Mutating a nanobody against a Uma2 family endonuclease

Target, a Uma2 family endonuclease from Cytophagales: METLVAPLLSDYEADRRKPMPSKNHAFIQMRISGTLFSCYASQFTILPEIRIEITGSDYTPDICIYPLIPFDSRHDEIRMTELPLTAIEILSPTQSVEELVAKFEVYFGAGVRSGWLVQPALQTIFLLTPDQKISVFHDELLVDPTTGIELNLSEVFQ

Starting nanobody: EVQLVESGGGVVQPGGSLRLSCAASGSSYETIQMAWYRQAPGKQRELVALINLWDDITSADSVKGRFTISRVNAKDTVYLQMNSLRPEDTALYYCYMIAFLSGTSENYWGQGTLVTVSS

Backbone model:
């Protein structure tokens, strides 16, 4: 007997458990990260593309929001064992909403407190919480009560 | 609801020391991070030192080596030990906390305690 061989994937994509970003994914990732940094850098640490460990497995959310963590050039971490307060996932053209919802369930089971599912085609952000409540933000101010963070969607999808 | 009570401010000569204290009180909250901010006359409020829920410490460059933030085991009280004080440290010092309550976070500020460094 032999294990079925998965379709060829780059080692990079398999290791990250997600596809390479598209143009619009990259636009939105930068705009969310930049806006959050501009507004909240004194209160929260915003880490795009950081690897986090959950129950022996690695995940790489598009953006993580942490309590404020000092930068220390002498001591780096290639994998975070601390969980973010919020994980942000931007839907890529080759992913399904179901795939991202499954990731958020893993994150919430581990202790992540909120999730933002960003749907670029609809210019919409879904705020998910561990109690399975969903808040939907389109063309308005996003408010995440878990952190008190506000995000103006016009700065993200413009 | 959570309340923050600061103490320990006063007048001190350059080179002196002060220890600020901030006690948090309330029911059924989890502290995410606590900090000291300061505001000198005519200036913006600025972060002095912060301690997060994992005891990671962030300090402003202007106070590194002179000020030390610490916390007792209960996570309800934070201290700021201020050594080698300088006239430019004169400011109103505020305690700050982000706490998690019943599925949401709340930001809390103390009333401030005045530190005056003068000869």
């Amino acid at each position: 007997m032999e294990t079925l061989v998965a379709p060829l994937l780059s080692d990079y994509e398999a290791d990250r458990r997600k596809p390479m970003p598209s143009k619009n994914h990259a636009f939105i990732q930068m705009r969310i990260s930049g806006t959050l940094f501009s507004c909240y850098a004194s209160q929260f640490t915003i880490l795009p593309e950081i690897r986090i460990e959950i129950t022996g497995s690695d995940y790489t959310p598009d953006i993580c929001i942490y309590p404020l963590i000092p930068f220390d050039s002498r001591h780096d971490e290639i994998r975070m064992t601390e969980l973010p307060l919020t994980a942000i996932e931007i839907l890529s053209p080759t992913q399904s909403v179901e795939e991202l919802v499954a990731k958020f369930e893993v994150y919430f089971g581990a202790g992540v407190r909120s999730g933002w599912l960003v749907q670029p085609a609809l210019q919409t952000i879904f705020l998910l919480t561990p109690d399975q409540k969903i808040s939907v933000f389109h063309d308005e101010l996003l408010v995440d009560p878990t952190t008190g963070i506000e995000l103006n969607l016009s700065e993200v999808f413009q | 609801e959570v309340q923050l009570v600061e103490s320990g401010g006063g007048v001190v000569q350059p080179g002196g020391s002060l220890r600020l204290s901030c006690a948090a009180s309330g029911s059924s909250y989890e502290t995410i991070q606590m900090a000291w901010y300061r505001q000198a006359p005519g200036k913006q409020r600025e972060l002095v030192a912060l301690i997060n829920l994992w005891d990671d410490i962030t300090s402003a460059d202007s106070v590194k080596g002179r000020f030390t933030i610490s916390r007792v085991n209960a996570k309800d009280t934070v201290y700021l030990q201020m050594n080698s004080l300088r006239p430019e440290d004169t400011a109103l010092y505020y305690c700050y906390m982000i706490a998690f309550l019943s599925g949401t976070s709340e930001n809390y500020w103390g009333q401030g305690t005045l530190v005056t460094v003068s000869s």

The site lay mostly on target loops, at Q43, F44, P67 to P70, E82, L83, R113 and P145 to T147, with Y66 and L85 on strands. The nanobody's CDR2 covered target Y66 to P70, while CDR3 reached target F44 and the P145 loop. In CDR1, E30 formed a salt bridge with target R113. Both chains are numbered sequentially, without an antibody scheme.

All structures and outcomes here are computed predictions, untested by experiment. Each round mutated the reference, meaning the best nanobody so far.

1. N52D+L53F+G103E changed N52, which hydrogen-bonded to the backbone of target L68, along with L53, which rested on target P67, and G103, which grazed target T146. Once these mutations were in the sequence, predicted affinity was far lower. No reliable pose emerged. Aspartate cannot donate a side-chain hydrogen bond as asparagine does, which may have mattered, but any of the three could have contributed.

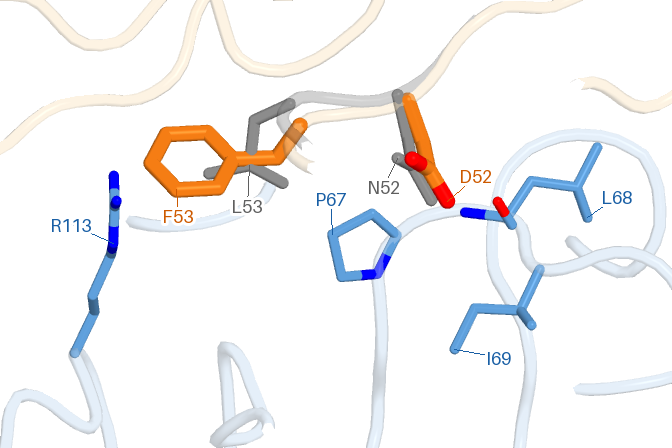
N52D and L53F overlaid on the reference pose near target P67, L68 and R113, with old side chains gray, new ones orange and target residues blue. In every panel, a dashed line is a polar contact in that particular model; the text goes by what most predictions agree on, which may be fewer bonds.

2. N52D+I98V again replaced the partner of the target L68 backbone, and shortened I98, which lay against target F44. The model said the pair greatly weakened the interface, and it could not place the nanobody with confidence. Suspicion fell on N52D, shared with round 1, although valine's shorter reach was another possible cause.

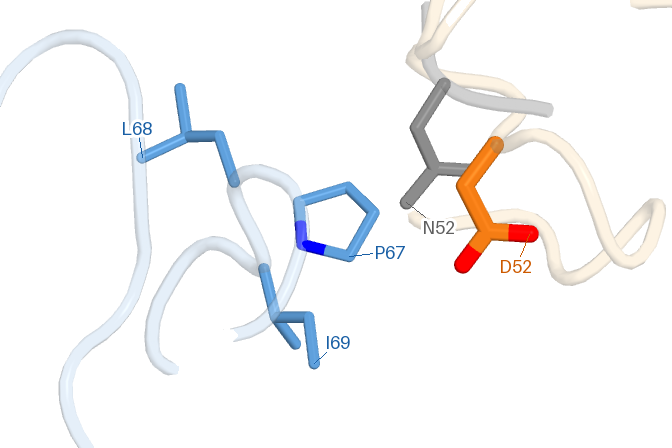
N52D beside target P67, L68 and I69.

3. S105I replaced a CDR3 serine that sat against target T147, paired backbone to backbone with target P145, and hydrogen-bonded to the target backbone from T146 to G148. Its predicted affinity class was severely compromised, with no dependable pose. Isoleucine has no hydroxyl and is bulkier, so it probably both removed hydrogen bonds and crowded the loop.

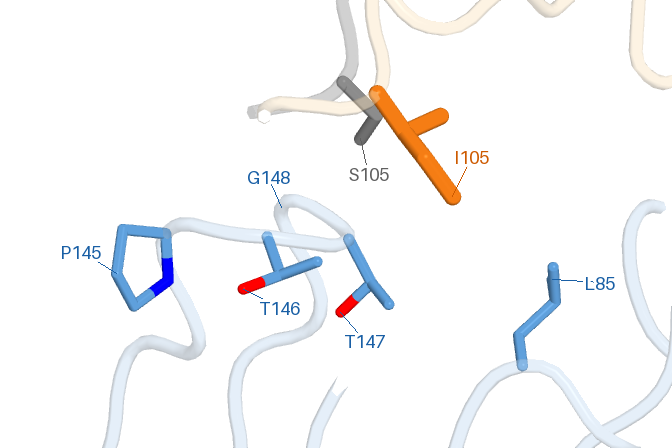
S105I near target L85 and P145 to G148.

4. T58I+T104A replaced two threonines, T58 against target L68 and T104 against target P145. With both in the sequence, predicted affinity was higher, and this became the reference. I58 spread across target L68, I69 and P70, while A104 still met target P145. Trading a hydroxyl for more hydrocarbon plausibly suited the nonpolar stretch under I58, though neither mutation was tried alone.

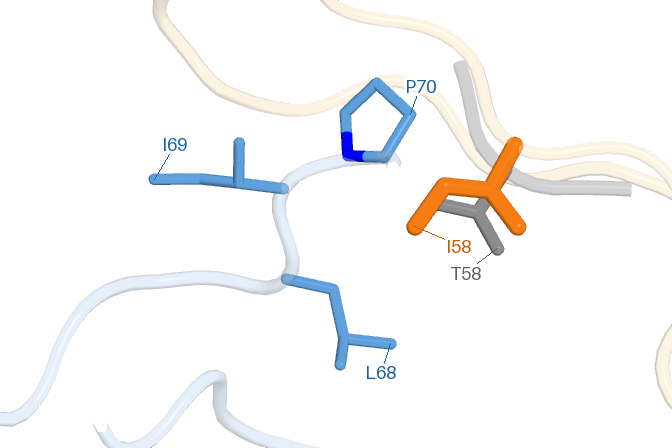
T58I beside target L68, I69 and P70.

5. L50I+Y96T+I98P altered L50, which leaned on target L68, and Y96 and I98, which in the new reference only brushed target Q43. The model reported a much weaker interface and gave no trustworthy pose. Proline may have distorted the base of CDR3, but reshaping L50 or losing the Y96 ring could also have been responsible.

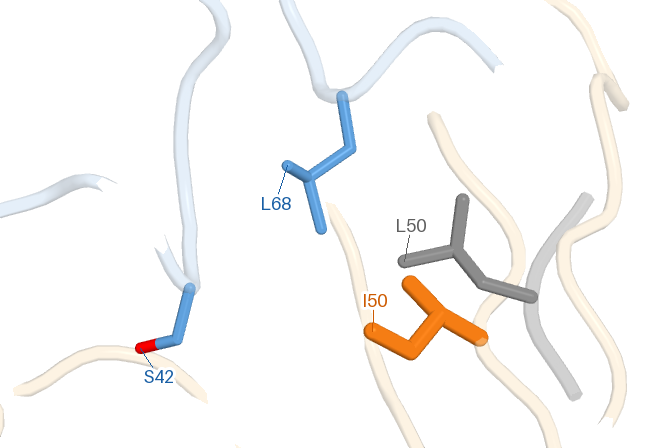
L50I near target S42 and L68.

6. F100V removed the CDR3 ring that lay against target R113 and T146. Predicted affinity was classed as badly compromised, and the binding mode became uncertain. A flat aromatic ring can lie along an arginine side chain, and valine was probably too short to do the same job.

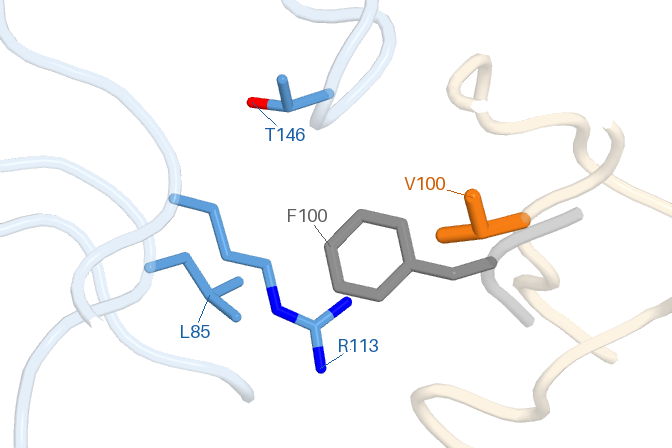
F100V among target L85, R113 and T146.

7. F100Q put a longer, polar side chain at the same contact with target R113 and T146. Once it was in place, expected affinity was far below the reference, again without a reliable pose. Together with round 6, this suggested that neither length nor hydrophobicity alone could replace the ring.

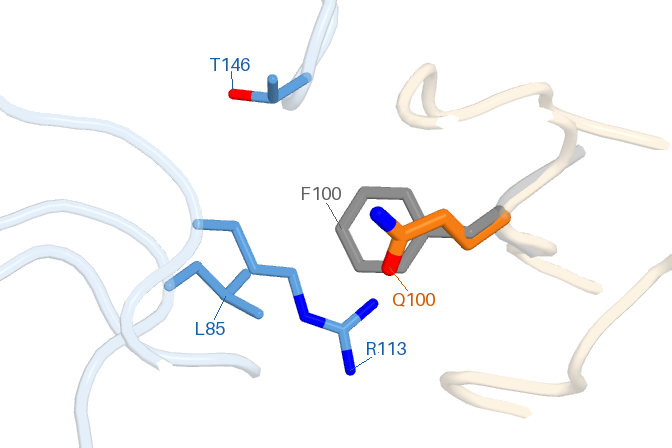
F100Q overlaid on the reference pose near target L85, R113 and T146.

8. N52M+I57L changed the asparagine bonded to the target L68 backbone and an isoleucine that skimmed target P70. According to the model, the interface weakened sharply, leaving no convincing pose. Methionine, like aspartate, lacks the amide donor, which strengthened the case for N52 without isolating it.

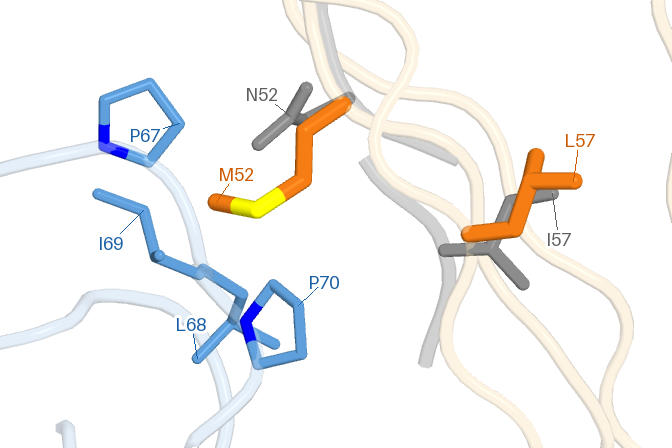
N52M and I57L superimposed on the reference pose beside target P67 to P70.

9. D56E+F100G+G103R lengthened D56, which rested on target P70, stripped away the ring facing target R113 and T146, and replaced a glycine lightly touching target P145 and T146. The computed affinity class was heavily compromised, and the nanobody could not be placed reliably. Ring loss was probably sufficient, though an arginine near target R113 might have added repulsion.

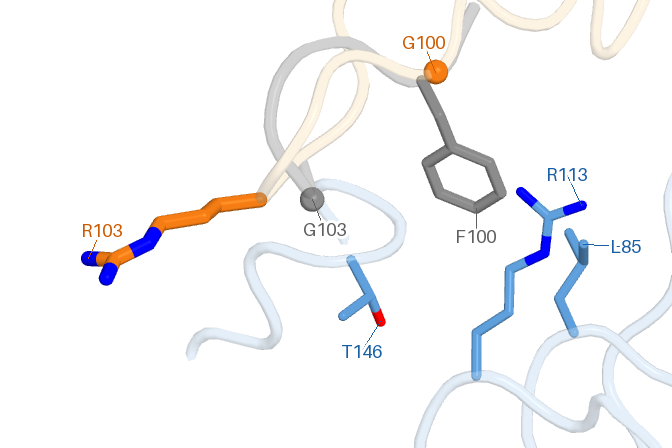
G103R and F100G overlaid on the reference pose near target L85, R113 and T146.

10. W54T replaced the CDR2 tryptophan spanning target Y66, P67, I69 and E82. With threonine in the sequence, predicted affinity fell steeply. The model settled on no clear pose, probably because so small a side chain could not cover the surface beneath the broad indole ring.

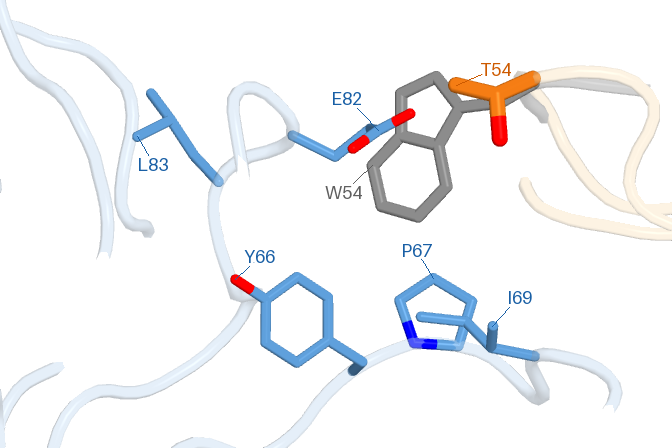
W54T laid onto the reference pose among target Y66, P67, I69, E82 and L83.

11. Q33E+L50R+L53F changed Q33, which hydrogen-bonded to the backbone of target Q43 and L68, and the leucines resting on target L68 and P67. The model said the interface was far weaker, and its geometry was unresolved. Glutamate lacks glutamine's donor group, and arginine brought charge to a nonpolar contact. Either could have hurt, as could the larger F53.

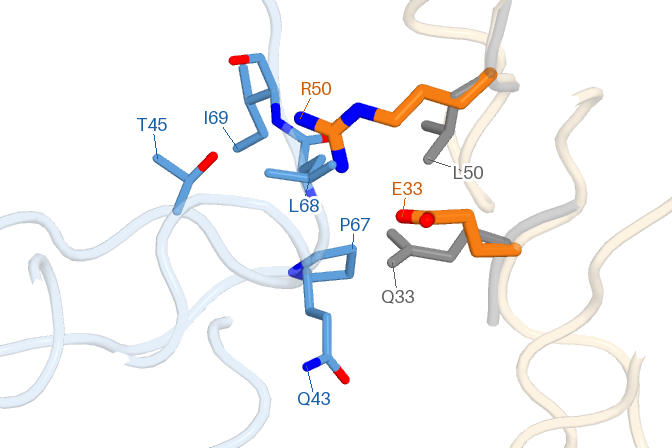
Q33E and L50R overlaid on the reference pose near target Q43, P67 and L68.

12. F100V+S105K changed both the ring against target R113 and T146 and the serine bonded to the backbone of target P145, T147 and G148. Predicted affinity was rated severely compromised, with no credible pose. F100V had already done comparable damage alone, so the round said little about lysine.

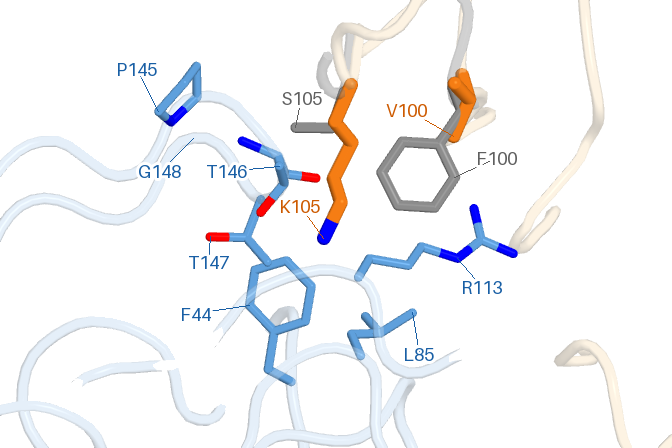
S105K and F100V superimposed on the reference pose near target F44, R113 and P145 to G148.

13. I98M replaced the CDR3 isoleucine that only grazed target Q43 in the reference. Once methionine was in the sequence, predicted affinity was far higher, and the mutation was carried forward. M98 lay against target F44, recovering a contact that I98 had made in the starting design. Its longer, flexible side chain probably reached the ring more comfortably, and sulfur often interacts well with aromatic groups.

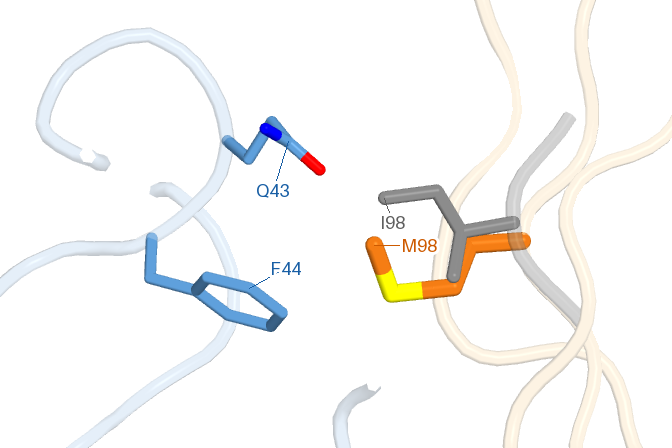
I98M beside target Q43 and F44.

14. Y29F+T31S+S102D changed two CDR1 residues and one in CDR3, none in consistent contact with the target. The model said the set strengthened the interface, and it joined the reference. The new residues made no lasting contacts either, so direct interactions did not explain the gain. An effect on loop shape or overall charge was possible.

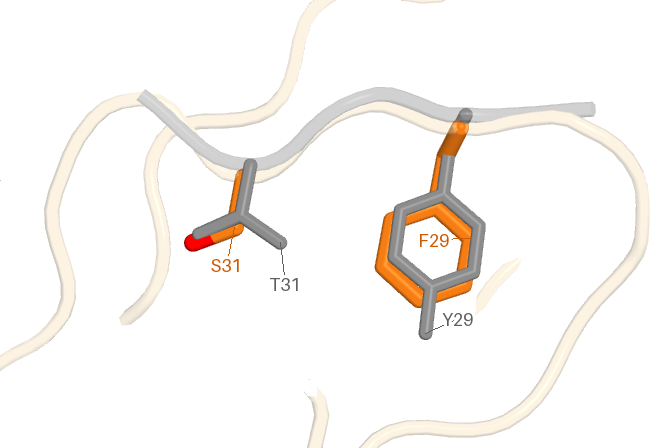
Y29F and T31S, with no target residue near enough to be shown.

15. W54M+G103N replaced the tryptophan on target Y66, P67, I69 and E82 and the glycine brushing target P145 and T146. The modelled affinity class was strongly compromised. M54 kept the other contacts but lost target Y66, and binder Q33 no longer rested on target P67. N103 touched as lightly as glycine had. Given round 10, the missing indole was the likelier cause.

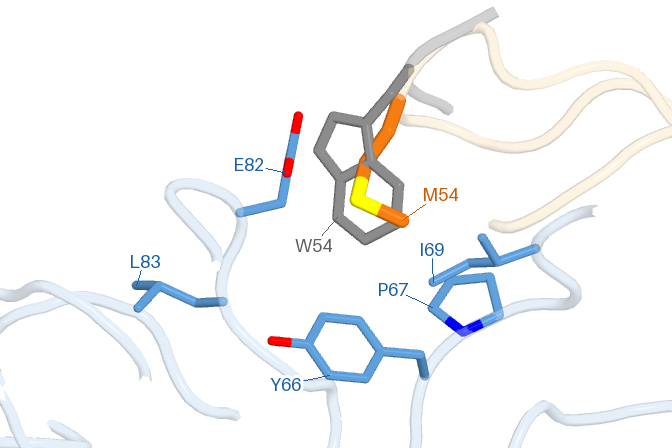
W54M among target Y66, P67, I69, E82 and L83.

16. L101I moved the branch point of a CDR3 side chain that had no regular target contact. With it in the sequence, predicted affinity was about unchanged, and the reference was kept. I101 did not engage the target either, so the swap presumably had little to disturb.

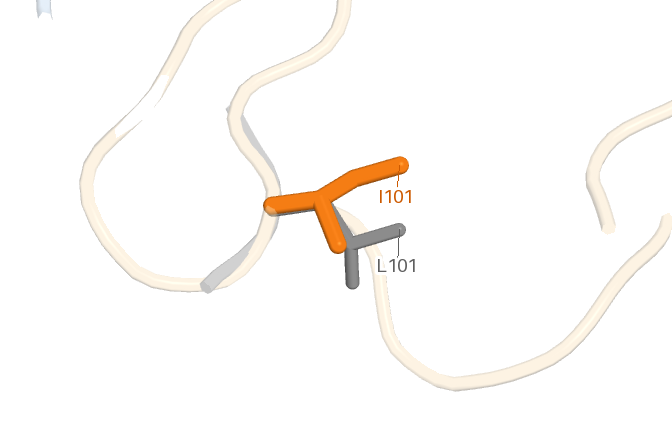
L101I, with no target residue close enough to appear.

17. I57L+F100Y+A104I changed I57, which skimmed target P70, F100, against target R113 and T146, and A104, against target P145. The model left the interface about as strong as before, and the reference stayed. Y100 kept both contacts, consistent with a need for an aromatic ring, and L57 still grazed target P70. I104 only brushed target P145 and T146, while binder S105 lost its backbone-to-backbone bond with target T146. Small gains and losses may have cancelled.

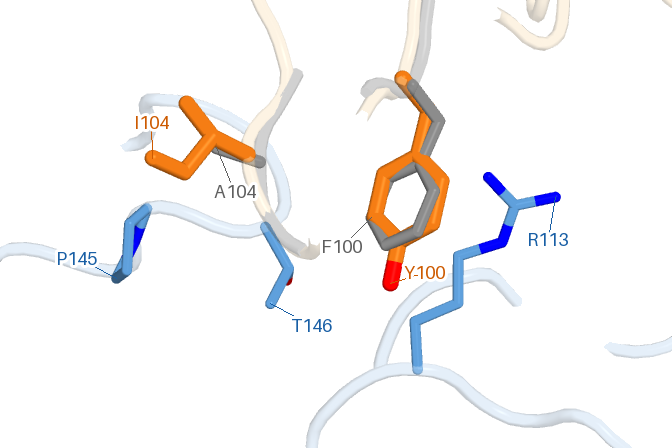
F100Y and A104I near target R113, P145 and T146.

The best design was the reference from round 14, carrying Y29F+T31S+T58I+I98M+S102D+T104A. It was predicted to bind far better than the starting nanobody, with a confidently modelled interface.

Final nanobody: EVQLVESGGGVVQPGGSLRLSCAASGSSFESIQMAWYRQAPGKQRELVALINLWDDIISADSVKGRFTISRVNAKDTVYLQMNSLRPEDTALYYCYMMAFLDGASENYWGQGTLVTVSS

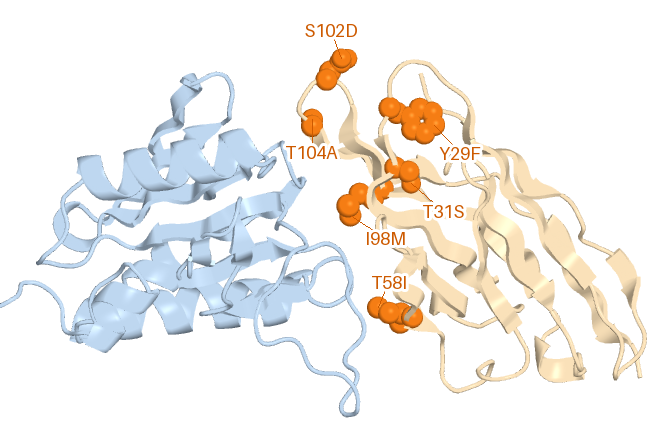
The whole final complex, with the target pale blue, the nanobody pale orange and side chains that differ from the start as orange spheres.

Against this target, the predictions favored broad nonpolar cover over target Y66 to P70. Binder W54 was central to it, accompanied by L50, L53 and I58, the last of which arrived together with A104. In CDR3 they favored methionine at 98 against target F44, the only gain traced to a single mutation. They also favored an aromatic ring at 100 against target R113 and T146, where tyrosine appeared to be tolerated in place of phenylalanine.

Along the target's exposed backbone, the predictions favored neutral hydrogen-bonding side chains: a small serine at binder position 105 and, on less direct evidence, the amides of N52 and Q33. The salt bridge from E30 to target R113 persisted but was never probed. The changes most clearly disfavored were shrinking W54, removing the ring at 100 and putting bulk at 105. Replacing either amide, or introducing arginine at 50 or proline at 98, also looked risky, although these were seen only in combinations.